Client: The target is a VOC domain-containing protein: MRVRRITTNLPVADIDAARSFYTDYLGLSTEEFNLGWVARYTDPETGAHVQLVTGDATAPEDSAISVHVDDLDAAYEEAVRADYEIVHPLTVEKWGVRRFFVRAPDGTVINVVAHHH

The starting minibinder is: SEEKKKKIVIELMRVMKEVFGRQAVLDFLNMNRGESYSVDISKLLKIIKGKNEEAYEQLLTFIENV

In silico complex, binder last:
């Protein structure tokens, strides 16, 4: 499998309270969006970014990391062959993606996703 | 009207969360890193309409008045 992009969903208690560390110390100065429960901070020059997520929806079965891959079928077959735990089966979701969730050996849930055409 | 597009996308994501839940919004945001909002709006409107026609009509009214 080849990963094209990794996006982290960092759980925080309060986005407003957490914001200045990411915008000021880390220099992720652009707030691309803030929906109240999720916000993305990006460095406009490097493209480095994080998403801050609130609430208990980031608790056990939410993905902590999303990875965008080019060949989702190959990624799924490799995960099954390696006997990794499939937390959510390979599914075409109504909102226009295909994805599965796999649990990493450290317990982290990874969303492996691609556009659905 | 970049400001208008941002308002539309924010409202669209609020409706997506209501109709499909948080993970649907996270999937969309992860696939569309800040540059593809206008490309996928009509597709998302169709998906919302298929699930909840009242939410779709309210969203169209919002878009017309933004």
């Amino acid at each position: 499998m080849r990963v094209r992009r990794i996006t982290t969903n960092l759980p925080v208690a309060d986005i407003d309270a957490a914001r200045s560390f990411y915008t000021d110390y880390l220099g992720l100065s652009t707030e691309e969006f803030n929906l109240g429960w999720v916000a993305r901070y990006t460095d406009p020059e490097t493209g480095a970014h994080v998403q801050l997520v609130t609430g208990d929806a980031t608790a056990p079965e939410d993905s902590a990391i999303s990875v965008h891959v080019d060949d989702l079928d190959a990624a799924y077959e490799e995960a099954v062959r390696a006997d990794y735990e499939i937390v959510h089966p390979l599914t075409v979701e109504k909102w226009g993606v295909r994805r599965f969730f796999v649990r990493a050996p450290d317990g982290t849930v990874i969303n492996v996703v691609a556009h659905h055409h | 009207s970049e400001e208008k597009k941002k308002k539309i996308v924010i409202e669209l994501m609020r409706v997506m969360k209501e109709v499909f839940g948080r993970q649907a919004v996270l999937d969309f945001l992860n696939m569309n890193r800040g540059e593809s909002y206008s490309v996928d709006i009509s597709k998302l409107l169709k998906i919302i309409k298929g699930k909840n026609e009242e939410a779709y009509e309210q969203l169209l009214t919002f878009i017309e008045n933004v």

Consultant: Every structure and outcome here is a prediction, and none comes from measurement.

Client: The first trial is Lys17Ile. The binder's lysine rests against target Trp37. Does the edit undermine what the starting design does well?

Consultant: No, it is predicted to keep pace. Isoleucine still meets Trp37, suggesting that this contact needs no charge. The starting design remains the incumbent.

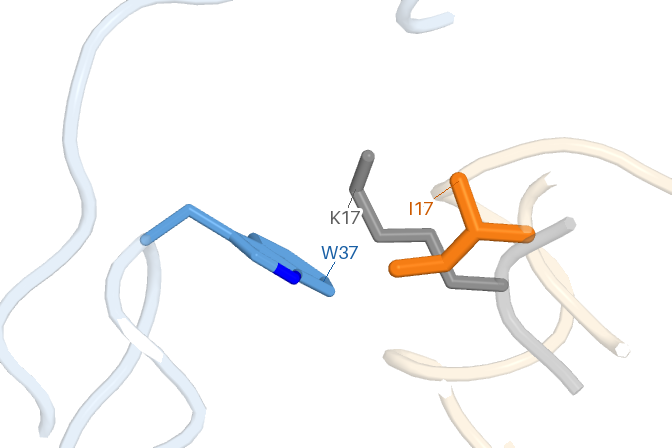
Lys17Ile beside target Trp37, with the old side chain gray, the new one orange and the target's residues blue. Throughout, dashed lines are the polar contacts of just the one model drawn; the text counts only contacts that most of the models share.

Client: In Arg22Ser/Met31Phe/Tyr37Asp, the arginine touches target Trp37 and the Thr54 backbone, the methionine lies against target His68, Val97 and residues 113–115, and the tyrosine grazes target Glu32 and Phe33. Keep it or drop it?

Consultant: Either way; predicted binding hardly shifts, so the incumbent stays. Serine retains Trp37 and phenylalanine meets the methionine's partners, which may suffice. The aspartate makes no lasting contact.

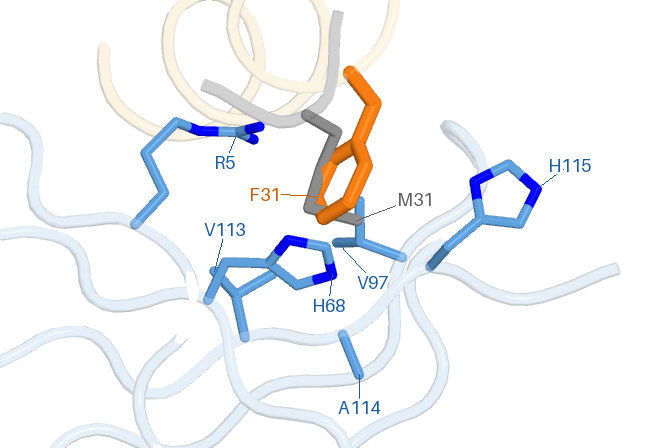
Met31Phe among target His68, Val97, Val113 and His115.

Client: Binder Asp27 forms a salt bridge with target Arg99, hydrogen-bonds to Trp95 and Asn111, and touches Val97. Does Asp27Met damage the interface?

Consultant: Yes, predicted binding suffers. The variant cannot be placed reliably on the target, probably because methionine cannot replace the carboxylate's charge and hydrogen bonds.

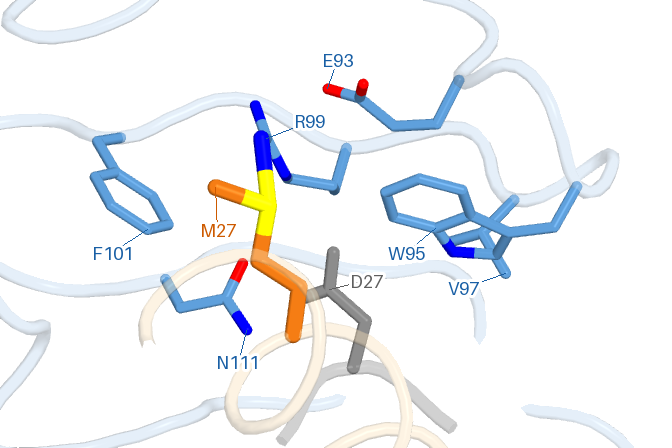
Asp27Met near target Trp95, Arg99 and Asn111.

Client: Ile10Val/Leu26Ala/Ile47Thr changes residues that respectively brush target Leu35, lean on Trp37, and lie against Lys94 and Trp95. What is the predicted consequence?

Consultant: Decline. No dependable bound structure emerges. Trimming three hydrophobic side chains may loosen the interface or the binder's own core, but their effects can't be separated.

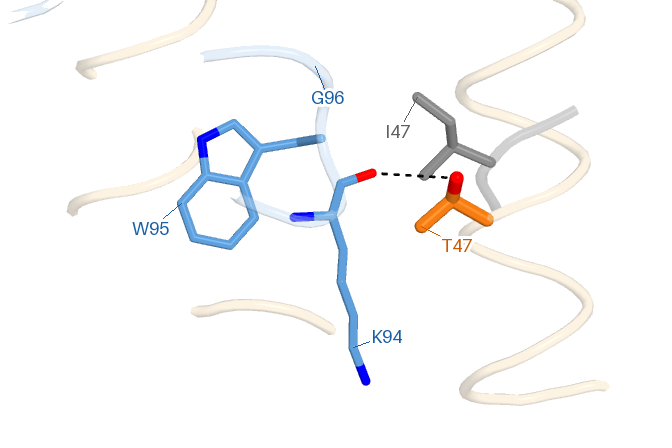
Ile47Thr beside target Lys94 and Trp95.

Client: In Val25Phe/Arg33Asn/Ile47Trp, the valine touches target Trp37, and the isoleucine Lys94 and Trp95. The arginine pairs with target Glu32, hydrogen-bonds to His49 and lies along Arg5 and Arg40. Estimate the effect on binding.

Consultant: It is expected to impair binding severely, and the binder's placement becomes uncertain. Crowding by the new rings or loss of the salt bridge could be responsible.

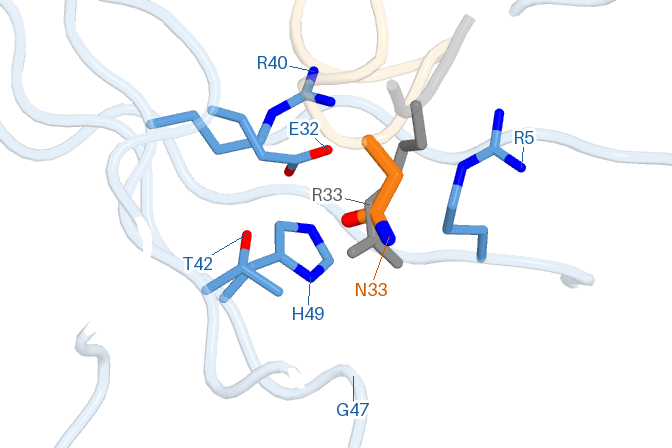
Arg33Asn, overlaid on the earlier design's pose, near target Glu32, Arg40 and His49.

Client: Arg22Tyr/Leu29Asn/Asn30Ser replaces the arginine on target Trp37, a leucine on Phe33, and an asparagine contacting Arg5, Thr7 and Ser66. Upgrade or downgrade?

Consultant: Neither; a predicted sideways move. Tyrosine meets target Trp37 and Asp62, while binder Asn29 keeps target Phe33 and a backbone hydrogen bond to Arg40. Serine only skims the surface, but new hydrogen bonds from the binder's adjoining loop may compensate.

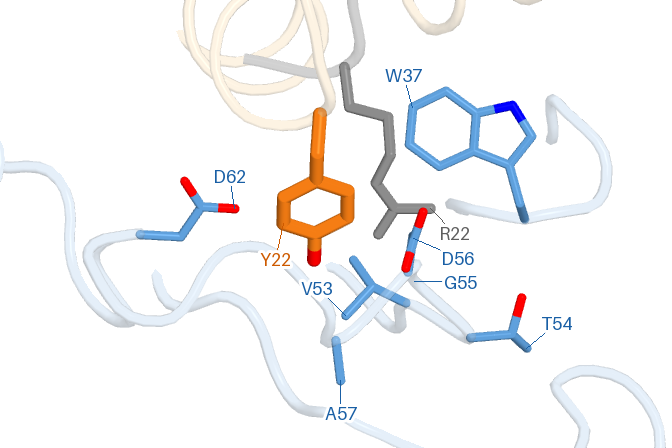
Arg22Tyr near target Trp37, Thr54 and Asp62.

Client: Leu59Ser alters a residue in the binder's fourth helix with no lasting target contact. Does it undermine the incumbent?

Consultant: No, it builds on it: predicted binding improves, making this the incumbent. Serine also stays clear of the target. Binder Arg22 gains target Ala59, and binder Tyr37 hydrogen-bonds to the target's Asn34 backbone, but other contacts vanish, so the gain has no clear explanation.

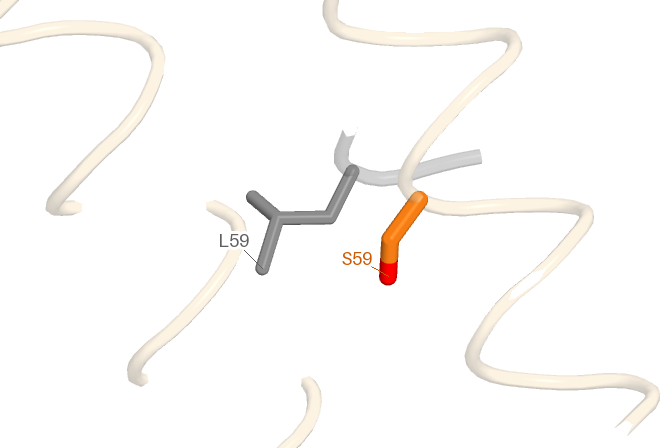
Leu59Ser, with no target residue near enough to draw.

Client: Next is Arg22Trp/Asp27Leu/Phe28Asn. The arginine, on target Trp37, now also pairs with Asp56 and Asp62. The aspartate holds target Trp95, Arg99 and Asn111, and the phenylalanine grazes Trp95. Would you keep it?

Consultant: Drop it; predicted binding suffers greatly, with no trustworthy complex. Losing binder Asp27 is a plausible cause, since that already hurts alone, though the other edits may contribute.

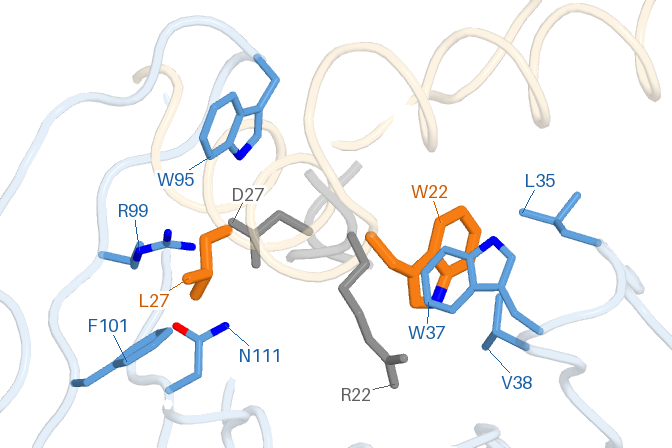
Arg22Trp/Asp27Leu, overlaid on the earlier design's pose, near target Trp37, Trp95 and Arg99.

Client: Binder Met13 rests on target Leu35. Can you tell me whether Met13His damages the interface?

Consultant: No, binding is expected to hold, and the incumbent stays. Histidine also lies against Leu35, so that contact apparently doesn't require methionine.

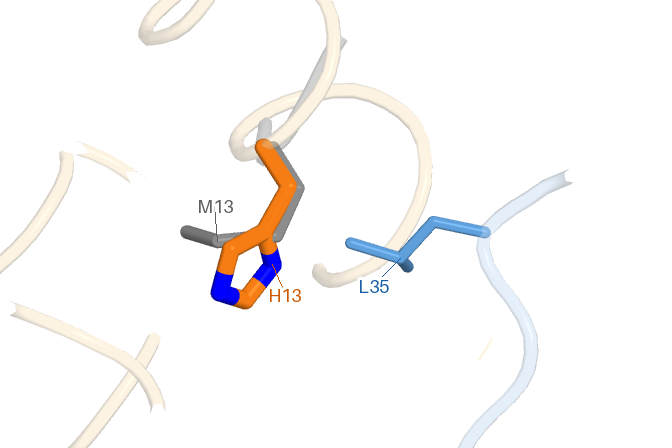
Met13His beside target Leu35.

Client: Asp27Lys replaces the aspartate bonded to target Trp95, Arg99 and Asn111. A verdict on the predicted consequence?

Consultant: Decline, and a large one. No reliable arrangement is found. Lysine would bring a positive charge toward Arg99, probably turning attraction into repulsion.

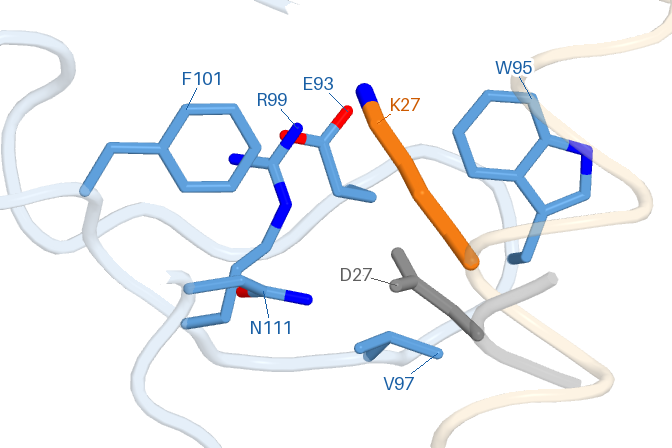
Asp27Lys near target Trp95, Arg99 and Asn111.

Client: In Ile10Lys/Met13His/Met16Leu, the old residues respectively skim target Asn34 and Leu35, rest on Leu35, and graze Trp95. Does it improve, impair or maintain binding?

Consultant: It is predicted to maintain it, leaving the incumbent in place. Lysine and histidine both meet Leu35. Leucine loses touch with Trp95, but that contact is probably too faint to matter.

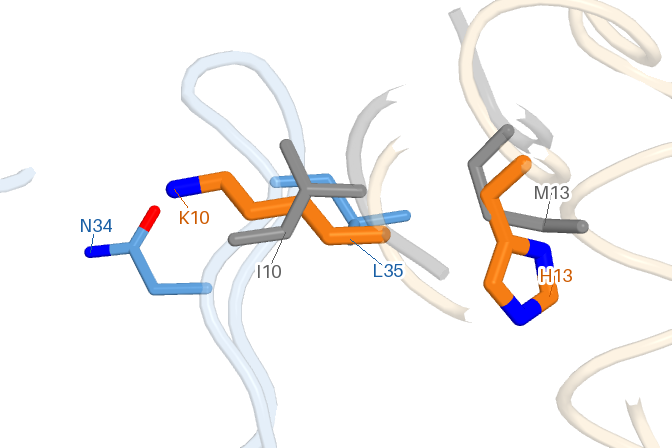
Ile10Lys/Met13His beside target Asn34 and Leu35.

Client: In Met13Trp/Asn30Trp/Ser36Lys, the methionine touches target Leu35, the asparagine hydrogen-bonds to target Arg5, Arg40 and Gln51, and the serine to the target's Glu31 backbone. Upgrade or downgrade?

Consultant: A predicted downgrade. Binder Trp13 keeps Leu35. Binder Trp30 spreads over target residues including Thr7, His49 and His68 but lacks the bonds to Arg40 and Gln51, while lysine disengages. The extra packing may not repay the lost hydrogen bonds.

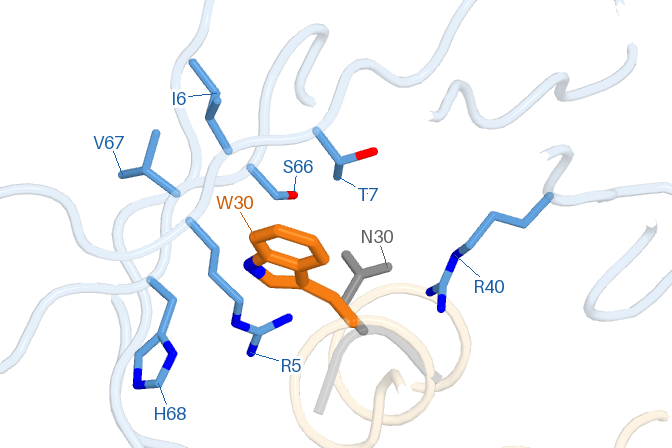
Asn30Trp among target Arg5, Thr7, Arg40 and His68.

Client: Met13Arg/Asp27Thr/Asn32Tyr changes the methionine on target Leu35, the aspartate paired with Arg99, and an asparagine brushing Arg40. Does it undermine the incumbent?

Consultant: Yes, predicted binding falls sharply, and the new contacts are uncertain. Threonine can hydrogen-bond but cannot form a salt bridge, which fits a need for negative charge here, although this trial doesn't isolate it.

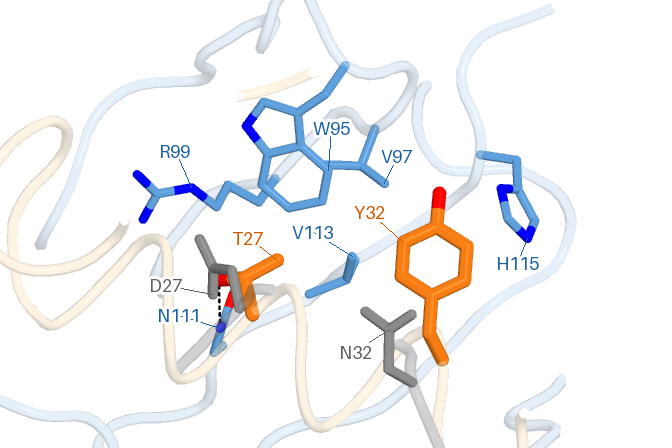
Asp27Thr/Asn32Tyr near target Trp95, Arg99, Asn111 and His115.

Client: In Ile10Lys/Met31Glu/Glu53Ile, the isoleucine skims target Asn34 and Leu35, the methionine touches target Val97 and His115, and the glutamate has no regular target partner. Keep or drop?

Consultant: Keep it; predicted binding improves, and all three edits join the incumbent. Binder Glu31 retains Val97 and adds a hydrogen bond to target His68, and the binder's Asn32 backbone bonds to target Arg40. Binder Lys10 remains marginal and Ile53 makes no steady contact. The new bonds may explain the gain, but no single edit can be credited.

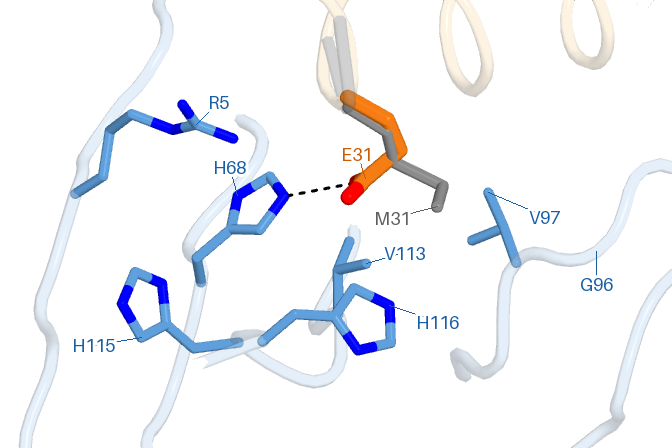
Met31Glu near target His68, Val97 and His115.

Client: Arg22Asp/Leu29Phe/Asn30Leu replaces the arginine paired with target Asp56 and Asp62, the leucine on Phe33 and Val38, and the asparagine bonded to Arg5 and Ser66. Does it damage the interface?

Consultant: Yes, binding is expected to suffer badly, with no credible bound structure. Aspartate may repel the target's two acids, phenylalanine may crowd its site, and leucine's side chain cannot hydrogen-bond.

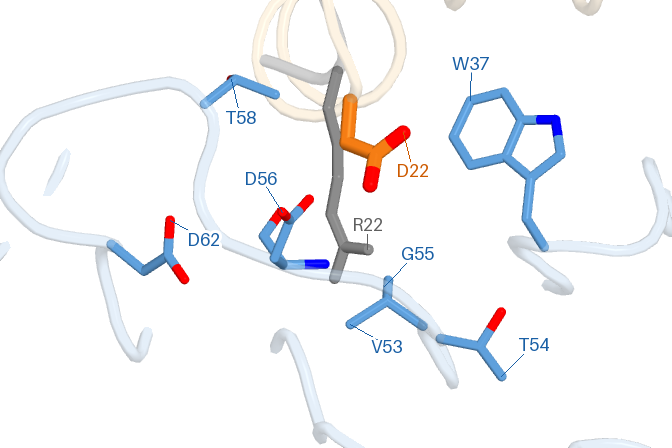
Arg22Asp near target Trp37, Asp56 and Asp62.

Client: In Met16Leu/Val19Leu/Glu57Lys, only the methionine reaches the target, brushing Trp95. The predicted consequence?

Consultant: None. The new residues make no lasting target contact, so presumably little is at stake. The incumbent stays.

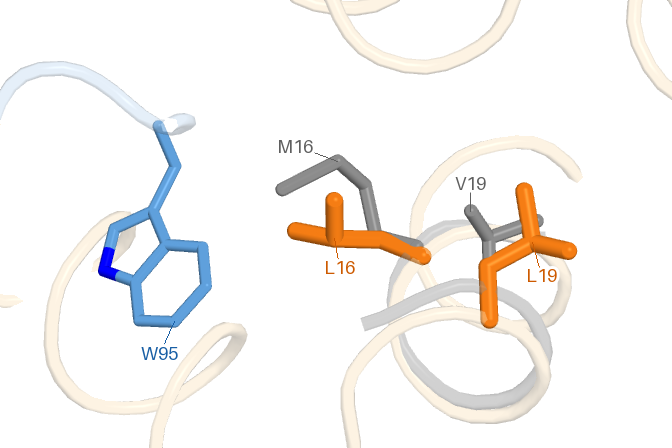
Met16Leu/Val19Leu with target Trp95.

Client: In Met13His/Val19Leu/Arg22Ala, the methionine touches target Leu35 and the valine has no target partner. The arginine contacts target Trp37 and Thr54 and pairs with Asp56 and Asp62. What is your estimate?

Consultant: Binding is predicted to improve, and this becomes the incumbent. Histidine keeps Leu35, leucine stays off the target, and alanine retains only Trp37. Binder Lys17 takes over the salt bridge to target Asp56, and binder Met16 settles against target Trp95. The other two edits appear in neutral trials, hinting that removing the arginine makes room for Lys17, but Arg22Ala is never tried alone.

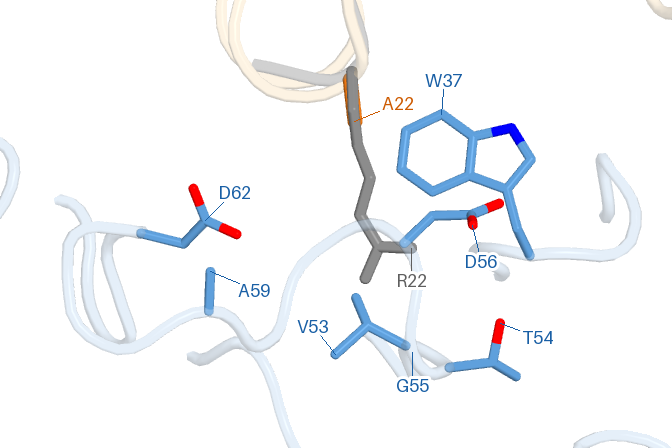
Arg22Ala near target Trp37, Asp56 and Asp62.

Client: Which design is best overall?

Consultant: This last incumbent, carrying Ile10Lys/Met13His/Val19Leu/Arg22Ala/Met31Glu/Glu53Ile/Leu59Ser. It is predicted to bind far better than the start, with a confidently modelled interface: SEEKKKKIVKELHRVMKELFGAQAVLDFLNENRGESYSVDISKLLKIIKGKNIEAYEQSLTFIENV

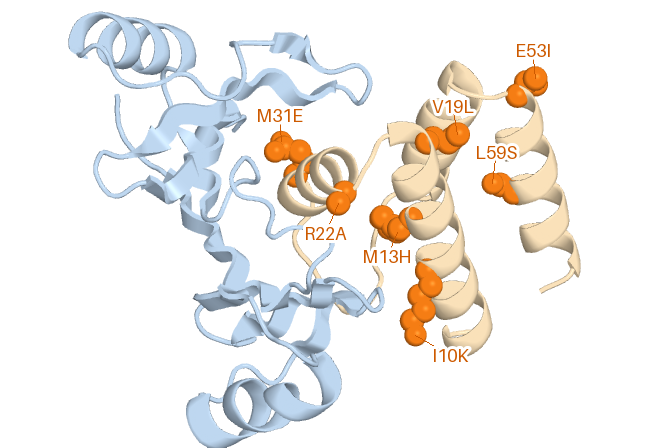
The final complex, with the target pale blue, the binder pale orange and side chains that differ from the start as orange spheres.

Client: What does this target want from a binder?

Consultant: The predictions favor an interface built on the binder's second helix and the following loop. The clearest preference is aspartate at 27, facing target Arg99, Trp95 and Asn111; every variant replacing it fares worse. The best design extends that polar network with binder Asn30, binder Glu31 against target His68, and binder Arg33 against target Glu32.

Hydrophobic packing surrounds it: binder Val25 and Leu26 on target Trp37, and binder Met16, Phe20, Ala24 and Ile47 on target Trp95. Binder position 13 accepts methionine or histidine, and position 22 can be small, with Lys17 meeting target Asp56.

Above all, the predictions discourage removing or reversing the charge at binder position 27. More tentatively, since these edits come in groups, they disfavor an acid at 22, large hydrophobic residues at 30, aromatic bulk at 25, 29 or 47, trimming 26 or 47, and losing the arginine at 33.